# Fitting a nanobody to a Pseudomonas antidote protein

A tyrosine sits on a loop near the start of an addiction module antidote protein from an unclassified Pseudomonas, offering an aromatic ring and a hydroxyl beside a stretch of helices. That surface was the target for a 126-residue nanobody. All structures and binding effects described here were computed, and none was measured.

Target sequence: MKVKEEFKPYDVLDYLDTPEDMAGYLDACLKEDQGDGVLVLKALGNIARAHGMTQISQDMGMDMDSLSKALSNEGNPDLETIMKVIKALGLKLHATT

Starting nanobody: QVQLVESGGGLVQAGGSLRLSCAASGNTSNFNIHGWYRQTPGSQRELVATIKSYYNAYAGNTNYVDSVKGRFTISGDNAKNTVYLQMSSLKPEDTAVYYCNLVEFSAGTLRGTSYWGQGTQVTVSS

Backbone model:
């Protein structure tokens, strides 16, 4: 985190430092998503870019171009890809009511 | 409309303690950065401490400027929607106006929206 800097502009990527930050950010996006997955896909893309797309590509066994396209705003990844990204980020999903 | 109200400032002897409070209202995002900044006349605002807030929790992921590490503690109370700065071992150089800050991140955006309180004066006499 850049504690000595002026906060203009505030970039969320600068605040995704720990697994807890990633989980908290993903959870916040899940709560705000309208059910179409647009915010969830954006969240996964932002988290992946904050933690290095190359490492995630290696962990998943997916080439960088395919991963970048899948996580773009124009991406339409299948559920298997989404679950693999979540696992590669070290995250787990839990359902609650 | 987000509003932030600081309290707890005042005059204290060197070596003393104060606890600042920042009550927030109107904030709706589930991913926020709360911070305390301070400013002396003629200077830019300086970050003092931050704490991250994720859906109903102040996680304890905190950061401090080096000059206050070990002396100041930032914390939060979800039930009161309030962030605190516990200041101990105060020094004359800690004299400043202290401002509460909130940065809200809307889901899926890269940019946060920043809100500020009115400030509370802390004066540390030798």
């Amino acid at each position: 985190m850049k504690v000595k800097e002026e906060f203009k502009p505030y970039d969320v990527l600068d605040y995704l430092d720990t697994p807890e930050d990633m989980a908290g950010y993903l959870d916040a996006c899940l709560k705000e998503d309208q059910g179409d997955g647009v915010l969830v896909l954006k969240a996964l893309g932002n988290i992946a870019r904050a933690h290095g797309m190359t490492q995630i590509s290696q962990d998943m066994g997916m080439d960088m171009d395919s991963l970048s396209k899948a996580l773009s705003n124009e991406g339409n990844p299948d559920l298997e890809t989404i679950m693999k990204v979540i696992k590669a980020l070290g995250l787990k999903l839990h359902a609650t009511t | 409309q987000v509003q932030l109200v600081e309290s707890g400032g005042g005059l204290v002897q060197a070596g003393g303690s104060l606890r600042l409070s920042c009550a927030a209202s109107g904030n709706t995002s589930n991913f926020n950065i709360h911070g305390w900044y301070r400013q002396t006349p003629g200077s830019q605002r300086e970050l003092v401490a931050t704490i991250k807030s994720y859906y109903n929790a102040y996680a304890g992921n905190t950061n401090y400027v080096d000059s206050v590490k070990g002396r100041f503690t930032i914390s939060g109370d979800n039930a009161k929607n309030t962030v605190y700065l516990q200041m101990s071992s105060l020094k004359p150089e800690d004299t400043a106006v202290y401002y509460c800050n909130l940065v809200e991140f809307s889901a899926g955006t890269l940019r946060g929206t920043s809100y500020w309180g009115q400030g509370t004066q802390v004066t540390v006499s030798s």

Numbering runs sequentially along each chain, without an antibody scheme. A script chose each round's mutations and applied them to the parent sequence, the best design up to that point. Mutated residues are always the nanobody's, and the partners they touch are the target's.

## Round 1: Ser29Gly, Phe31Trp, Tyr54Phe, Gly108Leu

Phe31 lay against the target's Val12 and Tyr25, while Tyr54 touched Glu20 and Gly24 and hydrogen-bonded to Asp21. Ser29 grazed Glu32, and Gly108 hovered near Leu39 and its neighbors.

The mutant was predicted to bind worse and was dropped. It had no reliable docked structure, so the cause was unclear.

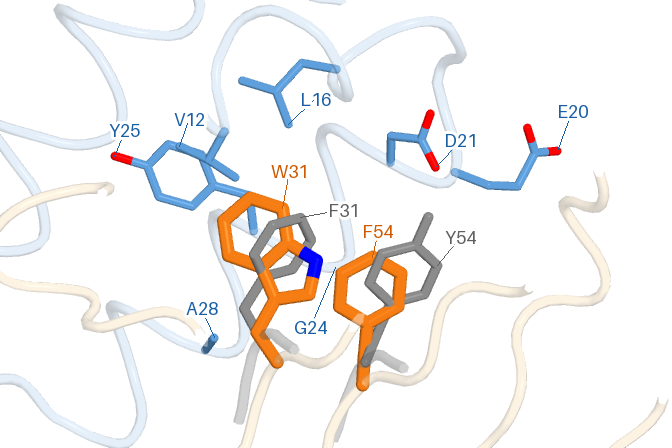
Phe31Trp and Tyr54Phe near the target's Val12, Asp21 and Tyr25, with old side chains gray, new ones orange and target residues blue. Throughout, dashed lines are the polar contacts of just the one model drawn; a bond that most other predictions lack is treated as absent in the text.

## Round 2: Phe31Leu, Tyr54Phe, Gly108Tyr, Arg111Leu

Phe31, Tyr54 and Gly108 began with the same contacts, and Arg111 rested on the target's Pro9.

This combination was predicted to bind far better and became the parent sequence. The nanobody shifted, setting Leu31 against Tyr25 and Ala28, and Phe54 against Val12, Leu16, Asp21 and Gly24. Tyr108 reached Leu39 and hydrogen-bonded to the Glu32 backbone and, through its own backbone, to Lys42. Leu111 kept Pro9. Better burial of nonpolar surface probably helped, though no single mutation could be credited.

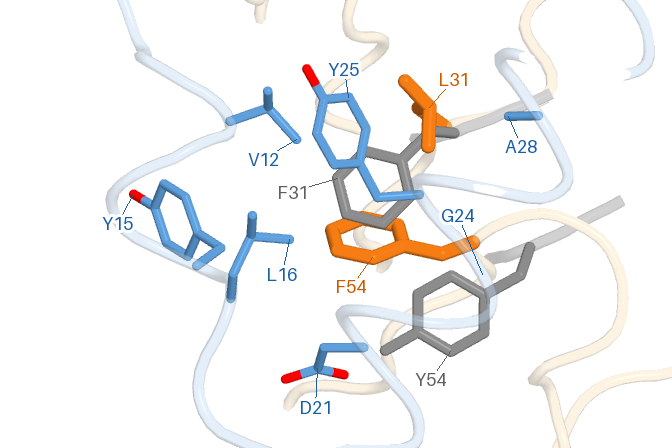
Tyr54Phe and Phe31Leu among the target's Val12, Leu16, Tyr25 and Ala28.

## Round 3: Asn30Val, Tyr55Gly, Asn56Gly

Asn30 touched the target's Ala28 and hydrogen-bonded to Glu32. Tyr55 covered Gly24, Asp27 and Lys31, while Asn56 had no stable partner.

Predicted binding hardly changed, and the parent sequence stayed. Val30 kept only Ala28, but the Gly55 backbone formed hydrogen bonds with Gly24 and Lys31, perhaps offsetting the losses.

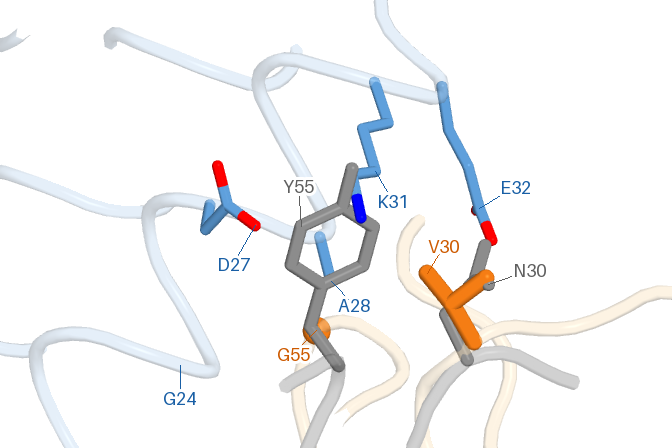
Tyr55Gly and Asn30Val beside the target's Gly24, Ala28, Lys31 and Glu32.

## Round 4: Val103Ala, Ala107Val, Tyr108Trp, Ser114Gly

In CDR3, Val103 and Ser114 both contacted the target's Tyr10. Ala107 and Tyr108 shared Leu39.

Predicted binding fell sharply, no trustworthy complex emerged, and the set was discarded. Trimming both Tyr10 contacts while enlarging both Leu39 contacts may have left a gap in one place and crowding in the other.

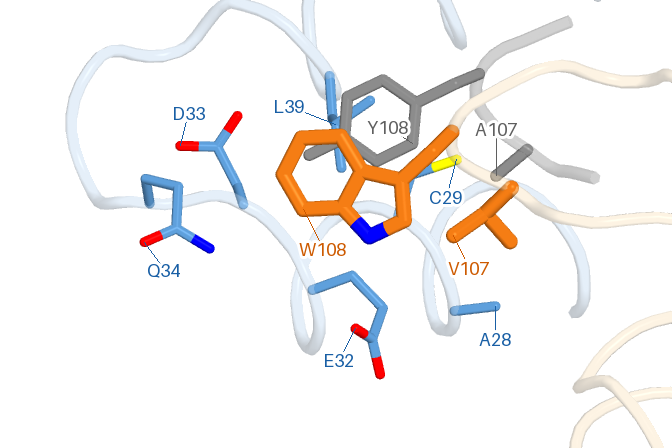
Tyr108Trp and Ala107Val near the target's Cys29, Glu32 and Leu39.

## Round 5: Phe54His, Ala107His, Leu111Phe, Gly112Trp

Phe54 sat against the target's Val12 and Leu16, Ala107 against Leu39, and Leu111 against Pro9. Gly112 made a backbone-to-backbone hydrogen bond with Tyr10.

These mutations were predicted to diminish binding greatly and were rejected. The model found no convincing placement. Polar histidines at greasy contacts and a bulky tryptophan replacing glycine were both plausible causes.

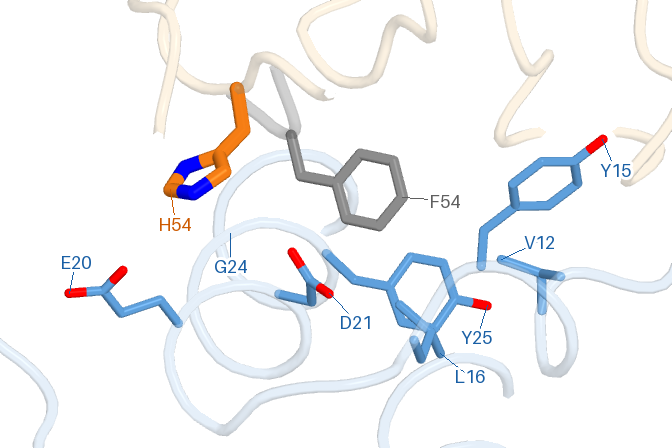
Phe54His with the target's Val12, Tyr15, Leu16 and Asp21.

## Round 6: Asn30Ser, Ile33Phe, Gly112Ala, Ser114Ile

Asn30 contacted the target's Ala28 and Glu32, Ile33 leaned on Tyr15, and Gly112 and Ser114 held Tyr10.

The variant was predicted to bind much worse, leaving the parent sequence in place. Ser30 and Phe33 kept their partners, but the nanobody moved. Ala112 touched Tyr10 without the backbone bond, and Ile114 drifted off it, suggesting that even a methyl at 112 might disturb the loop pairing.

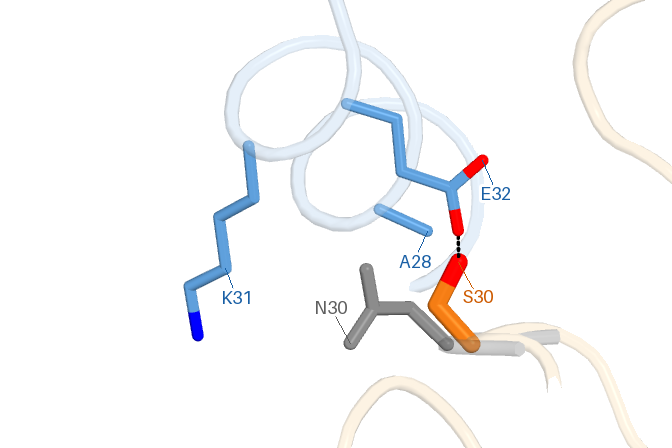
Asn30Ser beside the target's Ala28, Lys31 and Glu32.

## Round 7: Ala107Pro

Ala107, in CDR3, made its one steady contact with the target's Leu39.

Proline was predicted to diminish binding and was not kept. It retained Leu39 and added Glu32, but the nanobody's Asn30 lost Ala28. Its rigid ring may have constrained the loop unfavorably.

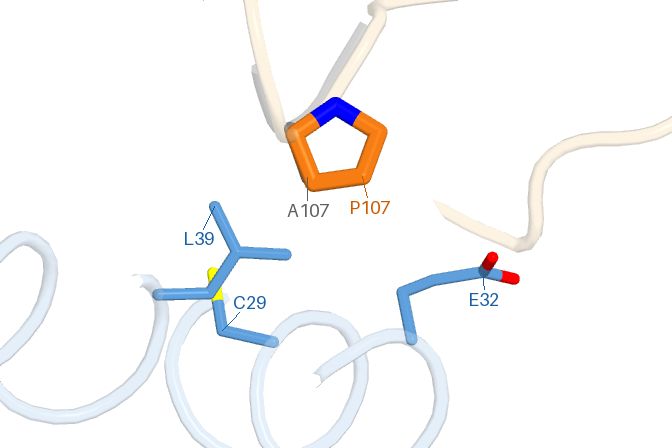
Ala107Pro near the target's Cys29, Glu32 and Leu39.

## Round 8: Leu110Thr

Leu110 paired its backbone with the target's Val12 and packed against Val12, Leu13, Tyr25 and Lys42.

Threonine was predicted to boost binding and entered the parent sequence. It gave up Tyr25 and Lys42 but kept the rest and hydrogen-bonded to Asp11, which the nanobody's Leu111 now also touched. A small, branched side chain with a hydroxyl apparently suited this extended backbone beside an acid.

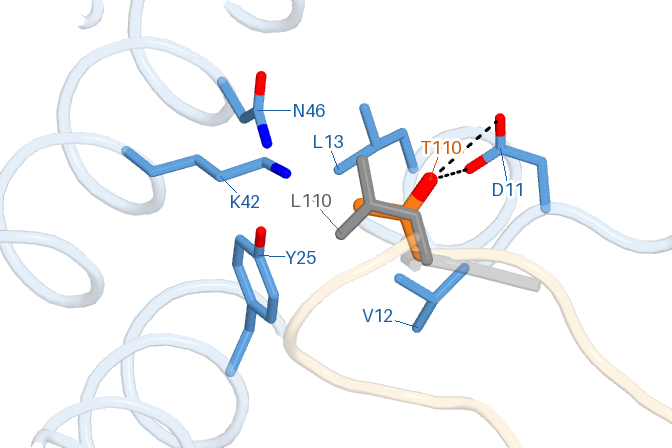
Leu110Thr with the target's Asp11, Val12, Leu13 and Tyr25.

## Round 9: His34Ile, Ala57Ile, Val103Ile

His34 in CDR1 and Ala57 in CDR2 had no lasting target contacts. Val103 rested on the target's Tyr10.

The triple mutant was predicted to bind better and was carried forward. Ile103 stayed on Tyr10, and the other two remained out of contact. The nanobody's Asn30 gained a backbone hydrogen bond to Glu32, while its Tyr108 lost its bond to that residue. Fuller coverage of Tyr10 or steadier loops might have helped, but the contacts did not settle it.

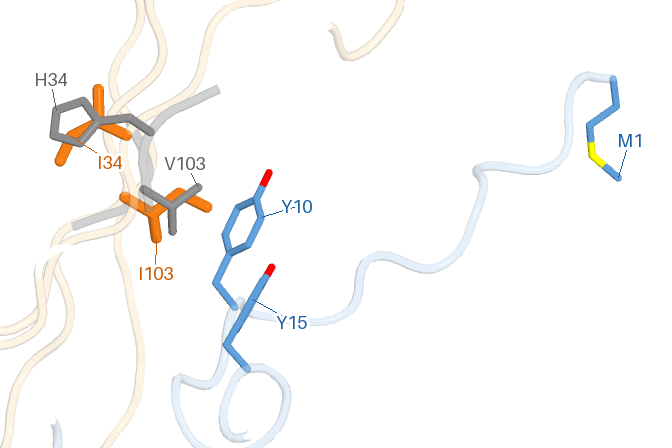
Val103Ile and His34Ile with the target's Met1, Tyr10 and Tyr15.

## Round 10: Ile103Leu, Tyr108Phe, Leu111Phe, Ser114Lys

Ile103 and Ser114 touched the target's Tyr10, Tyr108 touched Leu39, and Leu111 spanned Pro9 and Asp11.

The model predicted worse binding, so the parent sequence stood. Leu103 and Phe111 kept their partners and Lys114 added a hydrogen bond to Tyr10, but Phe108 traded Leu39 for a backbone bond to Lys42. The nanobody's Asn30 also lost both bonds to Glu32, and these losses may have outweighed the gains.

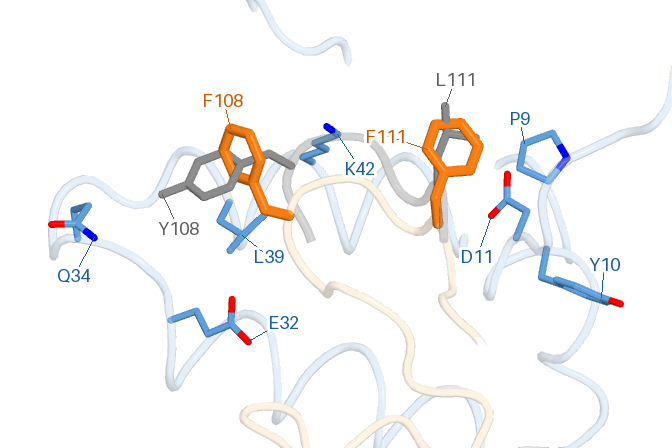
Leu111Phe and Tyr108Phe near the target's Pro9, Asp11, Leu39 and Lys42.

## Round 11: Lys52Phe

Lys52 in CDR2 formed salt bridges with the target's Asp17 and Asp21, lay along Tyr15 and hydrogen-bonded to its backbone.

This single change was predicted to diminish binding severely and was discarded. Phe52 packed against Tyr15 and Leu16 but made none of the polar bonds, most likely leaving the acidic patch without the positive charge it favored.

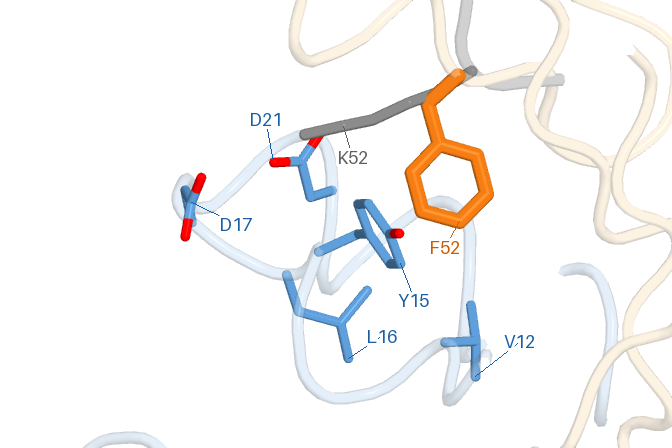
Lys52Phe facing the target's Tyr15, Leu16, Asp17 and Asp21.

## Round 12: Tyr55Gly

Tyr55 in CDR2 lay across the target's Asp27, Ala28 and Lys31.

Binding was predicted to stay about level, and tyrosine was retained. Gly55 bonded backbone to backbone with Gly24, and the nanobody's Asn61 picked up Thr18. As in round 3, the ring seemed dispensable.

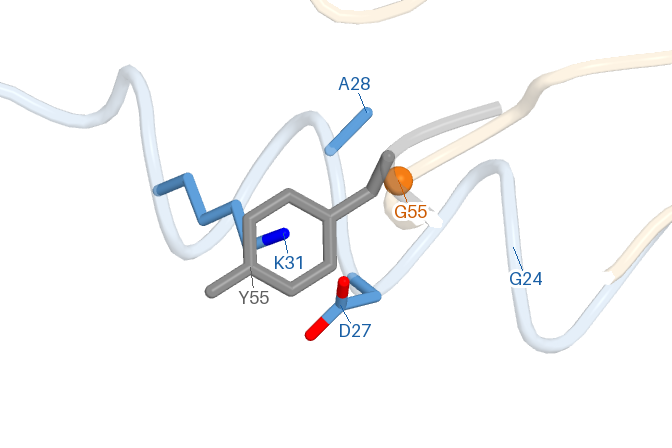
Tyr55Gly beside the target's Gly24, Asp27, Ala28 and Lys31.

## Round 13: Ala59Pro, Leu111Met, Gly112Ser

Ala59 brushed the target's Glu20, Leu111 contacted Pro9 and Asp11, and Gly112 paired with the Tyr10 backbone.

The design was predicted to bind far worse and was set aside. Pro59 had no steady partner, and the nanobody slid: Met111 reached Phe7 and Lys8, Ser112 bonded to Lys8 instead of Tyr10, and Ile103 lost Tyr10. The loop pairing appeared to have slipped out of register.

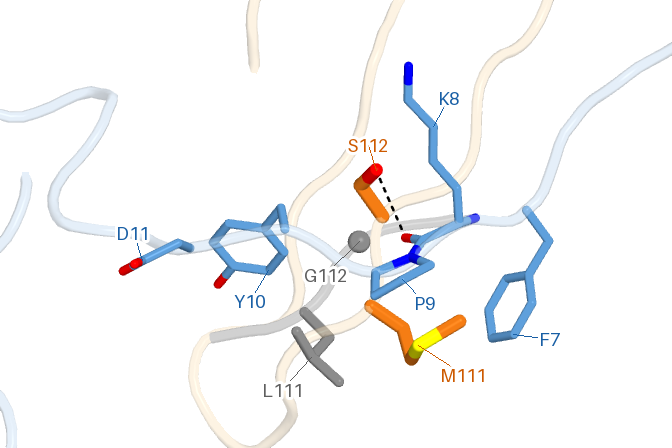
Leu111Met and Gly112Ser along the target's Phe7, Lys8, Pro9, Tyr10 and Asp11.

## Round 14: Ser29Gly, Tyr55Gly, Ala107Leu, Thr110Leu

Ser29 skimmed the target's Glu32, Tyr55 covered Asp27, Ala28 and Lys31, and Ala107 touched Leu39. Thr110 hydrogen-bonded to Asp11 and Val12.

Together the changes were predicted to diminish binding, and none was adopted. The glycines made little contact, and Leu107 added Ala28 and Glu32 while the nanobody's Asn30 lost its Glu32 bonds. Leu110 regained Tyr25 and Lys42 but gave up Asp11, so undoing round 8 probably contributed.

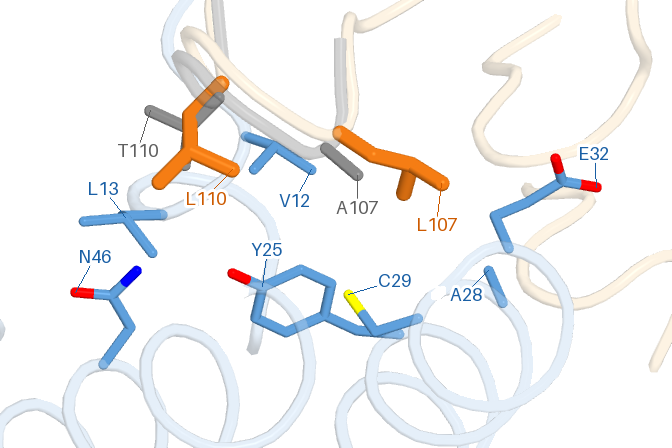
Thr110Leu and Ala107Leu among the target's Val12, Tyr25, Glu32 and Asn46.

## Round 15: Phe105Trp, Tyr108Phe, Thr110Tyr

Phe105 nestled among the target's Tyr10, Asp11, Val12 and Tyr15. Tyr108 touched Leu39, and Thr110 held Asp11, Val12 and Leu13.

Much worse binding was predicted, with no dependable structure, and the parent sequence remained. Larger rings at 105 and 110 may have overfilled a close-fitting region.

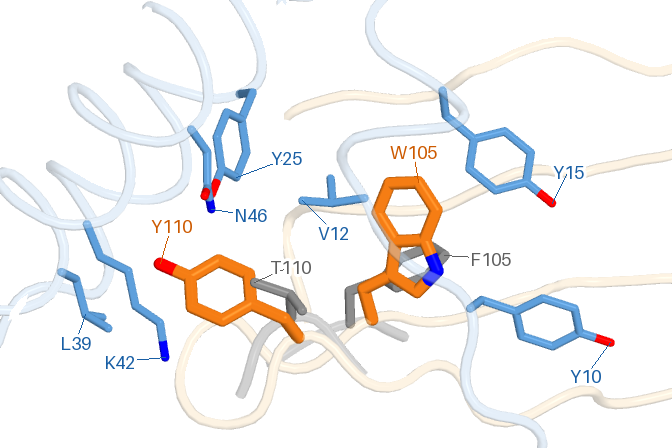
Thr110Tyr and Phe105Trp near the target's Tyr10, Val12, Tyr15 and Tyr25.

## Round 16: Leu31Arg

Leu31 in CDR1 sat against the target's helical Tyr25 and Ala28.

Arginine was predicted to bind far worse and was rejected. It kept both contacts and added a salt bridge to Glu32, but the nanobody's Asn30 lost a hydrogen bond there and its Leu111 lost Asp11. Placing a charge on this nonpolar patch probably cost more than the bridge returned.

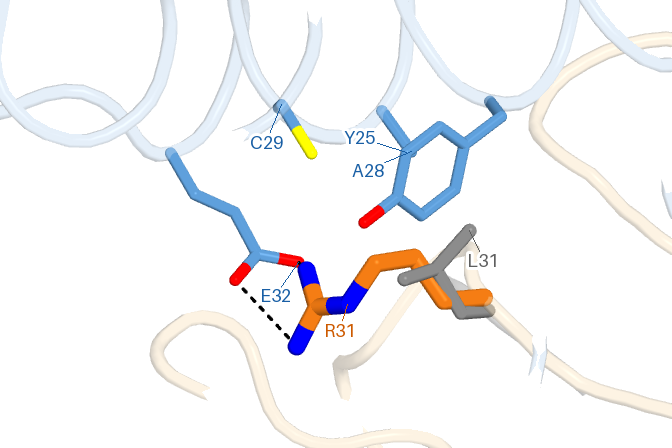
Leu31Arg with the target's Tyr25, Ala28, Cys29 and Glu32.

## The final design

The best design came from round 9 and was predicted to bind far better than the start, with a confidently modelled interface. It carried Phe31Leu, His34Ile, Tyr54Phe, Ala57Ile, Val103Ile, Gly108Tyr, Leu110Thr and Arg111Leu.

Final nanobody: QVQLVESGGGLVQAGGSLRLSCAASGNTSNLNIIGWYRQTPGSQRELVATIKSFYNIYAGNTNYVDSVKGRFTISGDNAKNTVYLQMSSLKPEDTAVYYCNLIEFSAYTTLGTSYWGQGTQVTVSS

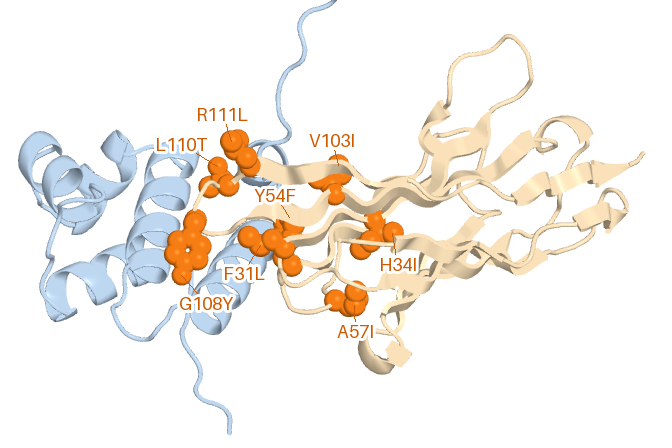
The final complex, with the target pale blue, the nanobody pale orange and side chains that differ from the start as orange spheres.

## What this target wants

The predictions favored a CDR3 paired with the target's Tyr10 to Val12 backbone, with threonine at nanobody position 110 to reach Asp11 and glycine at 112. Every replacement of that glycine fared badly, though always alongside other mutations. The nanobody's Ile103 and Phe105 covered Tyr10, while its Ala107 and Tyr108 met Leu39.

Elsewhere, the models favored matching the local chemistry: the nanobody's Lys52 for the target's Asp17 and Asp21, Phe54 for Val12 and Leu16, and Leu31 for Tyr25 and Ala28. Position 55 tolerated losing its ring. The clearest things to avoid were losing the charge at 52, adding one at 31 and placing proline at 107, with bulkier rings in CDR3 also suspect.